Researcher: The target is the 16S rRNA (guanine(966)-N(2))-methyltransferase RsmD from Halanaerobiales.

Target sequence: MRIIAGIAGGRKLKSIKGTPTRPTLDRVKESLFSIINFYIPAARVLDLFAGFGSLGLESLSRGAKELLLVEKNKRNIQVIKDNIERCNFSDKAVVLREDVFIFLQNISSNFDLILMDPPYGKNYAARALELIIKNRVIAQDGIVVVEHGVEEEMKEYQSLEFIKSKSYGDTGITIYSAKG

Starting minibinder: MRIRIRVVKEGDRYYVVASASVPGHGEASEQEPLDDPDSFDEEARARYAARALRYARLLERLLR

Here is the predicted structure of the unmutated complex.
Amino acid sequence: MRIIAGIAGGRKLKSIKGTPTRPTLDRVKESLFSIINFYIPAARVLDLFAGFGSLGLESLSRGAKELLLVEKNKRNIQVIKDNIERCNFSDKAVVLREDVFIFLQNISSNFDLILMDPPYGKNYAARALELIIKNRVIAQDGIVVVEHGVEEEMKEYQSLEFIKSKSYGDTGITIYSAKG
Amino acid sequence: MRIRIRVVKEGDRYYVVASASVPGHGEASEQEPLDDPDSFDEEARARYAARALRYARLLERLLR
């Protein structure tokens, strides 16, 4: 697992056993960031269910302004901190130990780019999207990227516009934008 | 905003932990190994306080 492009391009990222294989993950990131490239410069980024921070840290490398990672698991948080340091992003990134749904209920600000990779098969993506919409967590003209299982049906939302959906084996990526 | 700096022991190792929290949210923290807890003097505390403050300002900006 590595940063692919930008100011930290080529930096290796730490992970824990049971993560997706490195080549597949790199292909997903390359494809995703090619699609969302225009949304990255100077963006305030939120990485929900952040895991090891791979997506959020890639956005910083490609020109995002700042990054908040939300992760509940103590072991994952330590890996995220190590990866922030490896990329030299300590003054642009913070990891917050918090349940995502509690975070989304309490946050009073918004973000230009929201990334999420919730556990599959628990309806967590839909719950998070509903809270993001309700609490206006997505900024005007912002986007939300959802990583999900290919079998999971991604809903339409009145407040969001569907941009694109792609599949990579068992993994789907669906992208929404805020309707202005 | 609450900022705390503490020395903690995990196993046989000591760490200096700087943490920040905002009401209604969880905690963000950093830690660094500390070889000798008795060497954590007033000057070391001041250096960690400065780092903790920069970390806390970033967190506040992101939540704001």

Modeller: All structures and binding effects here are computational predictions, not experimental measurements.

Researcher: Good or bad for binding: E30F/L62A?

Modeller: Very bad, by prediction. The binder's helical Leu62 nestles against target Glu66, Leu67, Leu68 and Val94, while its Glu30, on strand 3, only grazes target Lys81. The mutant has no reliable placement, perhaps because alanine is too short to fill leucine's space.

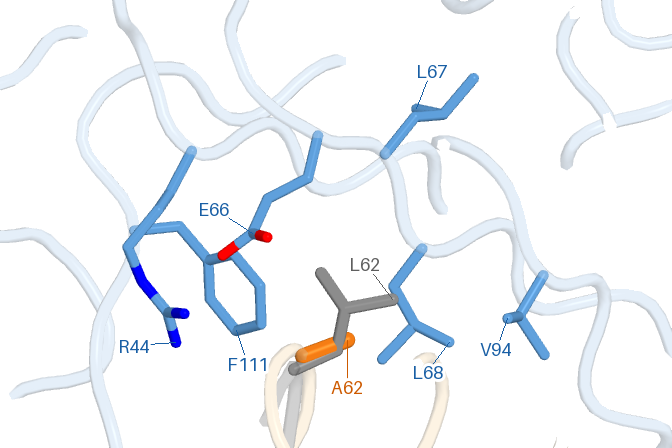
L62A overlaid on the starting pose, with the old side chain gray, the new one orange, and target residues including Leu68 and Val94 blue. Throughout, dashed lines are the polar contacts of just the one model drawn; the description keeps to bonds found in a majority of the models.

Researcher: Does E27D/L62M make this a weaker binder?

Modeller: Yes, it is predicted weaker, and its position is uncertain. Binder Glu27 ordinarily pairs its backbone with target Arg97, which aspartate could also do. I suspect flexible methionine fits the leucine site less well.

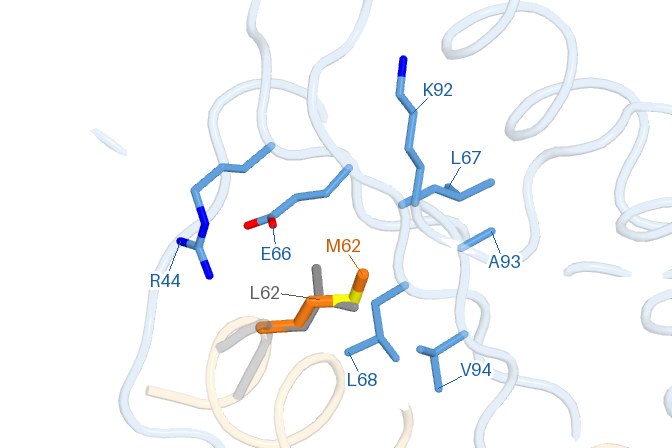
L62M beside target Glu66, Leu68 and Val94.

Researcher: Is E27D/L59T predicted to be the better binder?

Modeller: Yes, predicted better, and it becomes the incumbent, the design that subsequent swaps build on. Binder Asp27 keeps the pairing with target Arg97, and Thr59 meets target Val94 as leucine does. Binder His25 gains target Leu96, and binder Gln31 gains target Lys81 and Asp82, though binder Leu63 loses a backbone hydrogen bond. Neither swap earns separate credit, but tolerance of Asp27 here casts further suspicion on L62M.

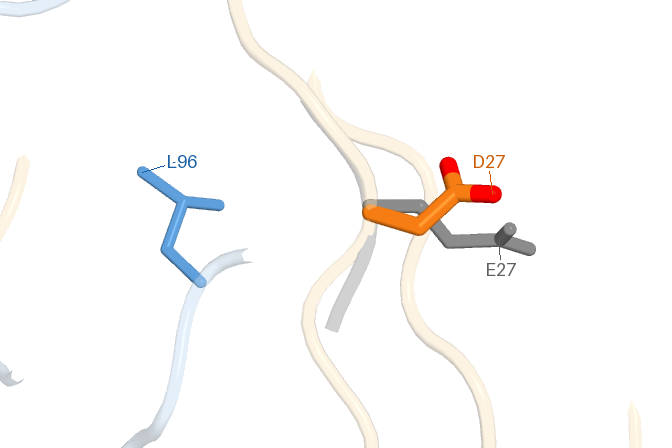
E27D near target Leu96.

Researcher: Is V17E/Q31H good or bad for binding?

Modeller: Good, in the model, so both swaps carry forward. On binder strand 2, Val17 has no lasting contact, whereas Glu17 forms a salt bridge with target Lys81. Binder His31 retains glutamine's contacts with target Lys81 and Asp82 but drops the hydrogen bond to Gln78. Binder Ser29 also gains backbone pairing with target Val95. Complementary charge and longer strand pairing may both help.

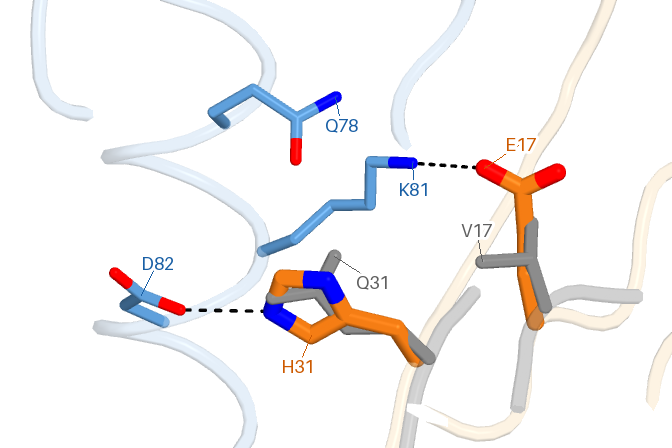
V17E and Q31H with target Gln78, Lys81 and Asp82.

Researcher: Might D27M/L62N weaken binding?

Modeller: Yes, it is predicted far weaker, with no dependable bound arrangement. Binder Asp27 contacts the target through its backbone, so the likelier problem is polar asparagine replacing leucine against a largely hydrophobic patch.

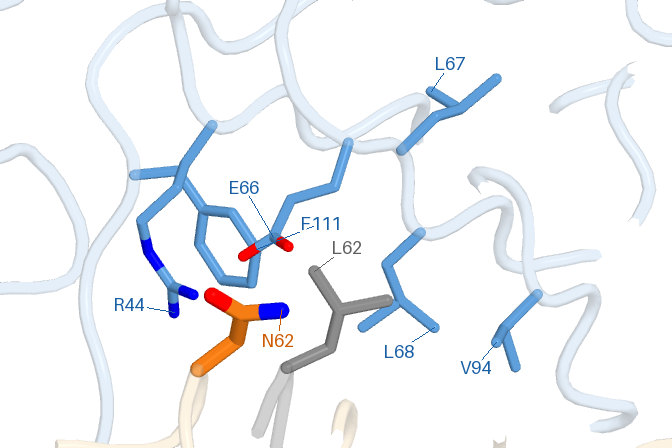
L62N overlaid on the incumbent's pose, near target Leu68, Val94 and Phe111.

Researcher: Is H31L/Y55M expected to bind better?

Modeller: No, predicted much worse. Binder Leu31 still rests against target Lys81 but cannot make histidine's hydrogen bond to Asp82. On the binder helix, Met55 only brushes target Val94, where tyrosine sits snugly, and binder Arg51 loses its bond to target Ser90. Either swap could be responsible.

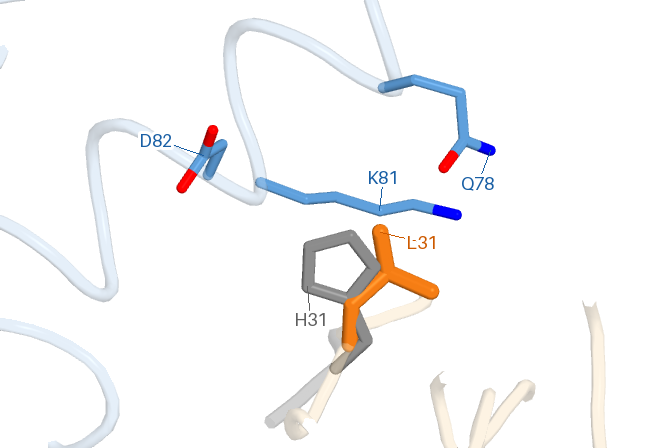
H31L beside target Lys81 and Asp82.

Researcher: Good or bad for binding: E30R/L62W?

Modeller: Very bad, as modelled, and the new contacts are uncertain. Binder Glu30 is peripheral, but arginine there might repel target Lys81, and tryptophan may be too bulky for the leucine site.

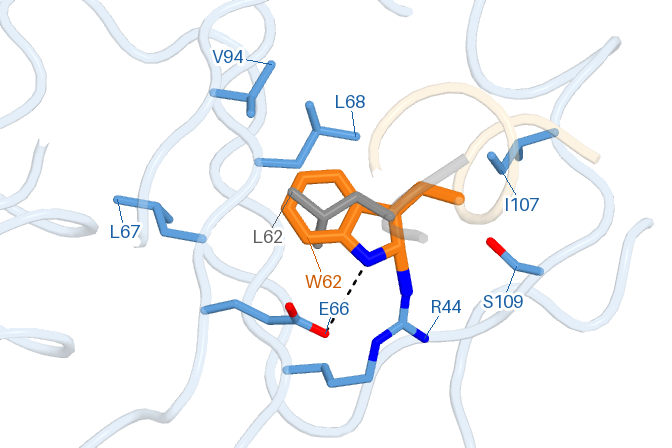
L62W among target Leu68, Val94 and Ile107.

Researcher: Could you tell me whether H31K/R64N weakens the binder?

Modeller: Yes, predicted binding is far weaker. Binder Lys31 turns the hydrogen bond with target Asp82 into a salt bridge, and the terminal Asn64, like arginine, merely skims target Ser108 and Ser109. However, binder Ser29 loses its pairing with target Val95, and binder Leu58 loses target Ala93. Those losses may outweigh the new charge pair.

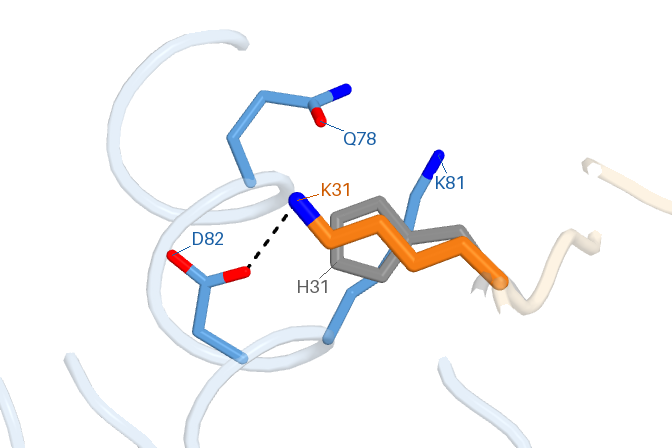
H31K with target Gln78, Lys81 and Asp82.

Researcher: Is G26L/L62G predicted to be the better binder?

Modeller: No, predicted far worse, without a trustworthy placement. Glycine at binder position 62 removes the packing side chain entirely. Leucine at 26 may also strain the binder loop, where glycine's backbone bonds to target Glu98.

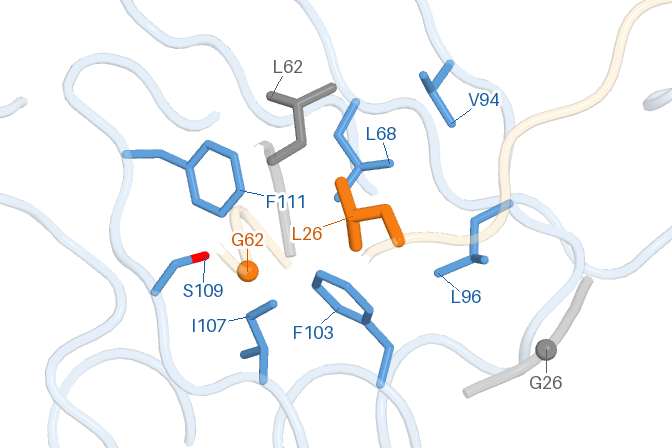
G26L and L62G overlaid on the incumbent's pose, with target Leu68, Val94 and Leu96.

Researcher: Is H25Y/G26W good or bad?

Modeller: Very bad for predicted binding. In the incumbent's loop, His25 lies against target Leu96, Phe103, Asn106 and Ile107, and both it and binder Gly26 hydrogen-bond to target Glu98. Larger rings could crowd this region, though the mutant's geometry is unresolved.

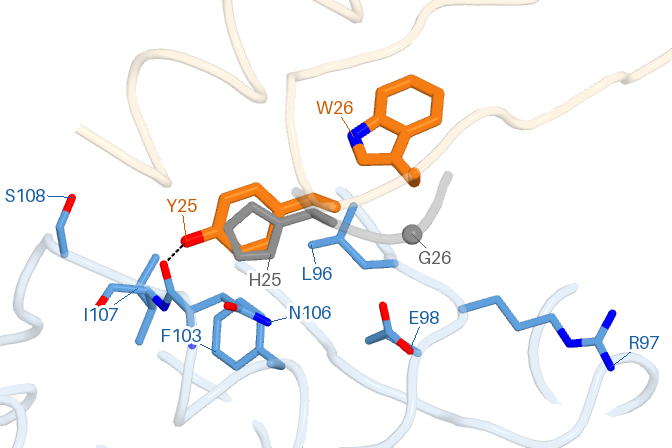
H25Y and G26W near target Glu98, Phe103 and Asn106.

Researcher: Does R13S/S29R make a weaker binder?

Modeller: Yes, much weaker by prediction, with no convincing fit. Removing binder Arg13, on strand 2, should ease repulsion from target Lys14. But binder Ser29 hydrogen-bonds to target Lys81, and arginine there plausibly brings both crowding and fresh repulsion.

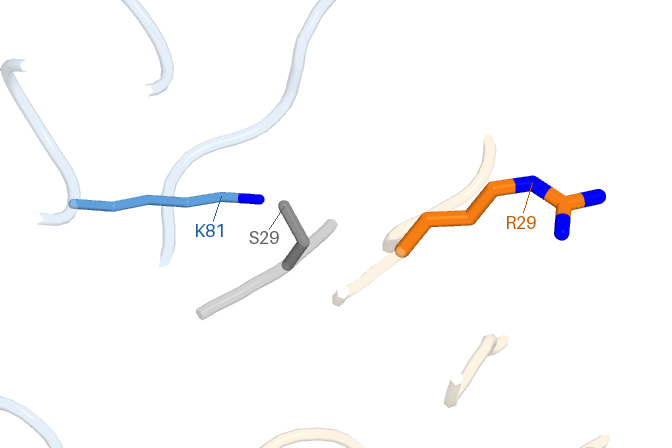
S29R beside target Lys81.

Researcher: Is R13K/R61W expected to beat the incumbent?

Modeller: No, predicted far worse, and its contacts cannot be trusted. Binder position 13 stays positive, while tryptophan cannot reproduce the salt bridge from the helical Arg61 to target Glu66. That makes R61W the likelier cause.

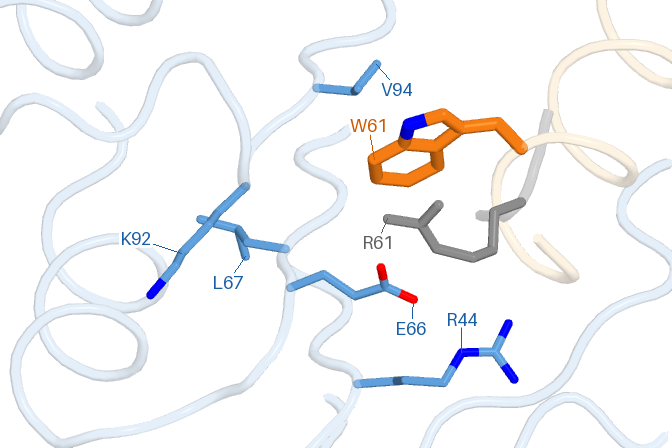
R61W near target Arg44, Glu66 and Lys92.

Researcher: Good or bad for binding: P33W/L62Y?

Modeller: Very bad, the model suggests, with no clear bound position. Binder Pro33, on strand 3, ordinarily touches target Glu85. Both swaps add bulk, and the result fits a preference for leucine's shape at 62 without isolating it.

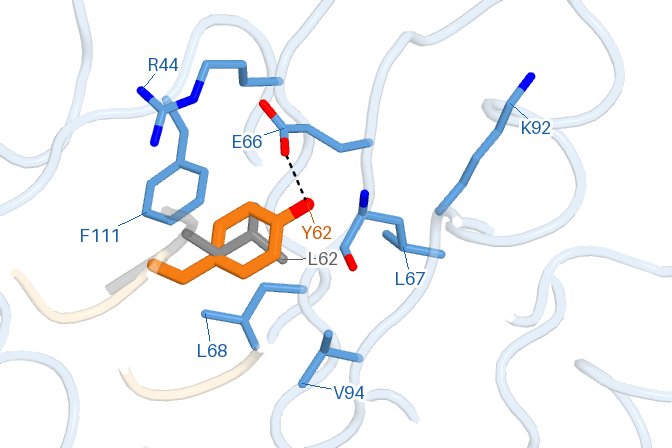
L62Y among target Glu66, Leu68 and Val94.

Researcher: I wonder whether Y55F/R64K weakens binding.

Modeller: Not weaker; predicted stronger, in fact, and this is the new incumbent. Binder Phe55 keeps the contact with target Val94, and Lys64 stays at the fringe of target Ser108 and Ser109. Shedding a hydroxyl may suit the nonpolar valine, but the unchanged contacts do not explain the gain.

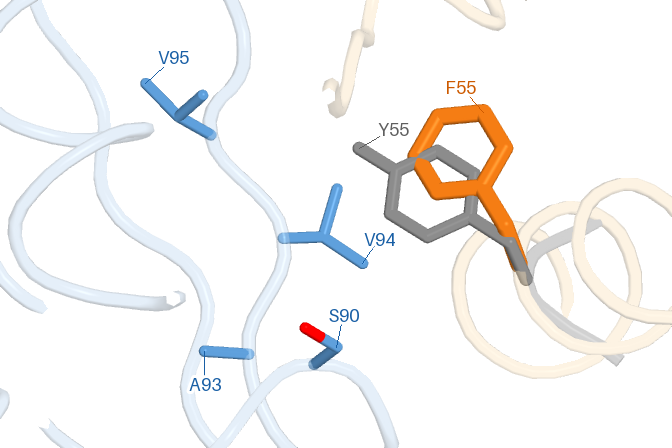
Y55F beside target Ala93, Val94 and Val95.

Researcher: Is E10V/H25F predicted to be better?

Modeller: No, predicted comparable, so the incumbent stays. On binder strand 1, Val10 loses most of glutamate's contact with target Gln78. Binder Phe25 gives up target Glu98 but keeps histidine's other neighbours, suggesting that ring packing may matter more than that hydrogen bond.

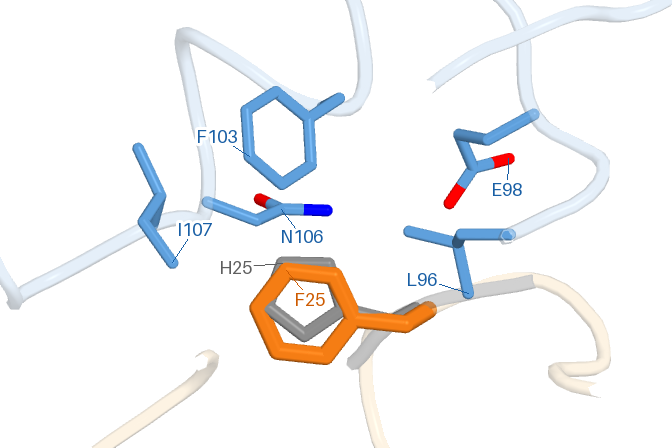
H25F with target Leu96, Glu98, Phe103 and Ile107.

Researcher: Is G26R/S29Y good or bad for binding?

Modeller: Very bad, as computed. Binder Arg26 touches target Glu98 without glycine's backbone bond. Binder Tyr29 has a backbone bond to target Lys81 but no pairing with Val95, and binder Glu17 loses its salt bridge, among other changes. The larger side chains may disturb the strand's alignment.

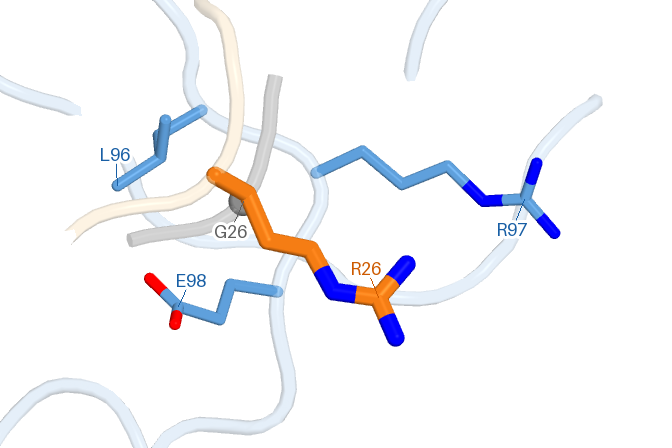
G26R near target Leu96, Arg97 and Glu98.

Researcher: Would F55Y/R61Q give a weaker binder?

Modeller: Yes, predicted weaker. The binder's restored Tyr55 still meets target Val94. Binder Gln61 keeps the backbone bond to target Arg44 but trades the Glu66 salt bridge for a hydrogen bond, and binder Arg54 loses its bridge to target Asp91. Lost charge pairing, the returning hydroxyl or both could account for it.

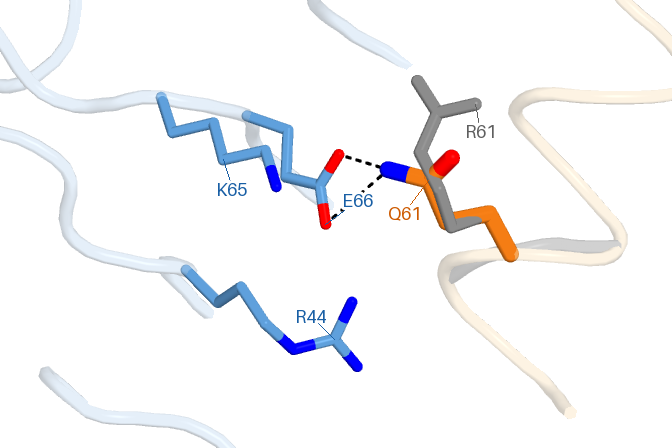
R61Q beside target Arg44 and Glu66.

Researcher: Is P33S/L58F predicted to be the better binder?

Modeller: No, predicted comparable, and it is not kept. Binder Ser33 hydrogen-bonds to target Glu85, which proline now scarcely reaches. On the helix, Phe58 covers target Glu66, Lys92, Ala93 and Val94, just as leucine does. Binder Leu63 gains a backbone bond, but its neighbour Arg61 loses one, and binder Arg51 and Arg54 lose their salt bridges. The changes may cancel.

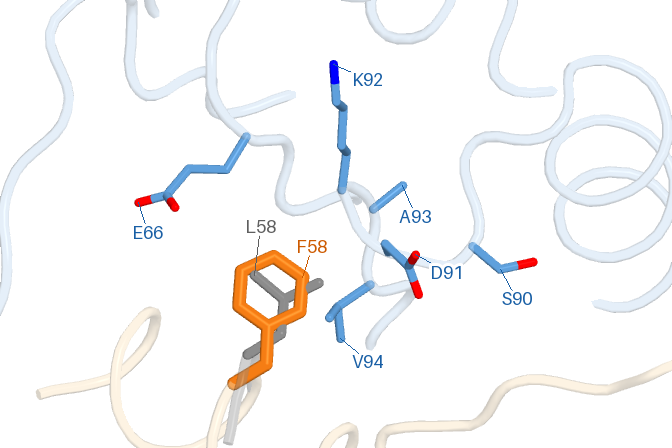
L58F among target Glu66, Lys92, Ala93 and Val94.

Researcher: Which design is best overall?

Modeller: The incumbent carrying V17E/E27D/Q31H/Y55F/L59T/R64K. It is predicted to bind far better than the start, with a confidently modelled interface.

Its sequence: MRIRIRVVKEGDRYYVEASASVPGHGDASEHEPLDDPDSFDEEARARYAARALRFARLTERLLK

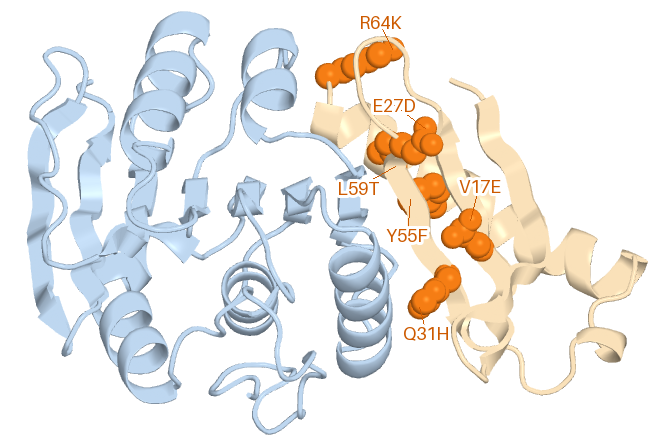
The whole final complex, with the target pale blue, the binder pale orange and side chains that differ from the start as orange spheres.

Researcher: What does this target want from a binder?

Modeller: The predictions favor a strand and a helix working together. Binder positions 27 and 29 pair their backbones with target Arg97 and Val95, apparently helped by a small serine at 29 and glycine at 26. Histidine or phenylalanine at binder position 25 covers target Leu96, Phe103 and Ile107. On the helix, they favor phenylalanine at 55, leucine or phenylalanine at 58, and leucine at 62, all around target Val94.

At the edges, they favor complementary polar groups: binder Glu17 and His31 facing target Lys81 and Asp82, and binder Arg51, Arg54 and Arg61 facing target Glu85, Asp91 and Glu66.

They disfavor bulk at binder positions 26 and 29, leucine or lysine at 31, losing the charge at 61 and, most consistently, replacing Leu62. Because the swaps come in pairs, each single-position preference remains an inference.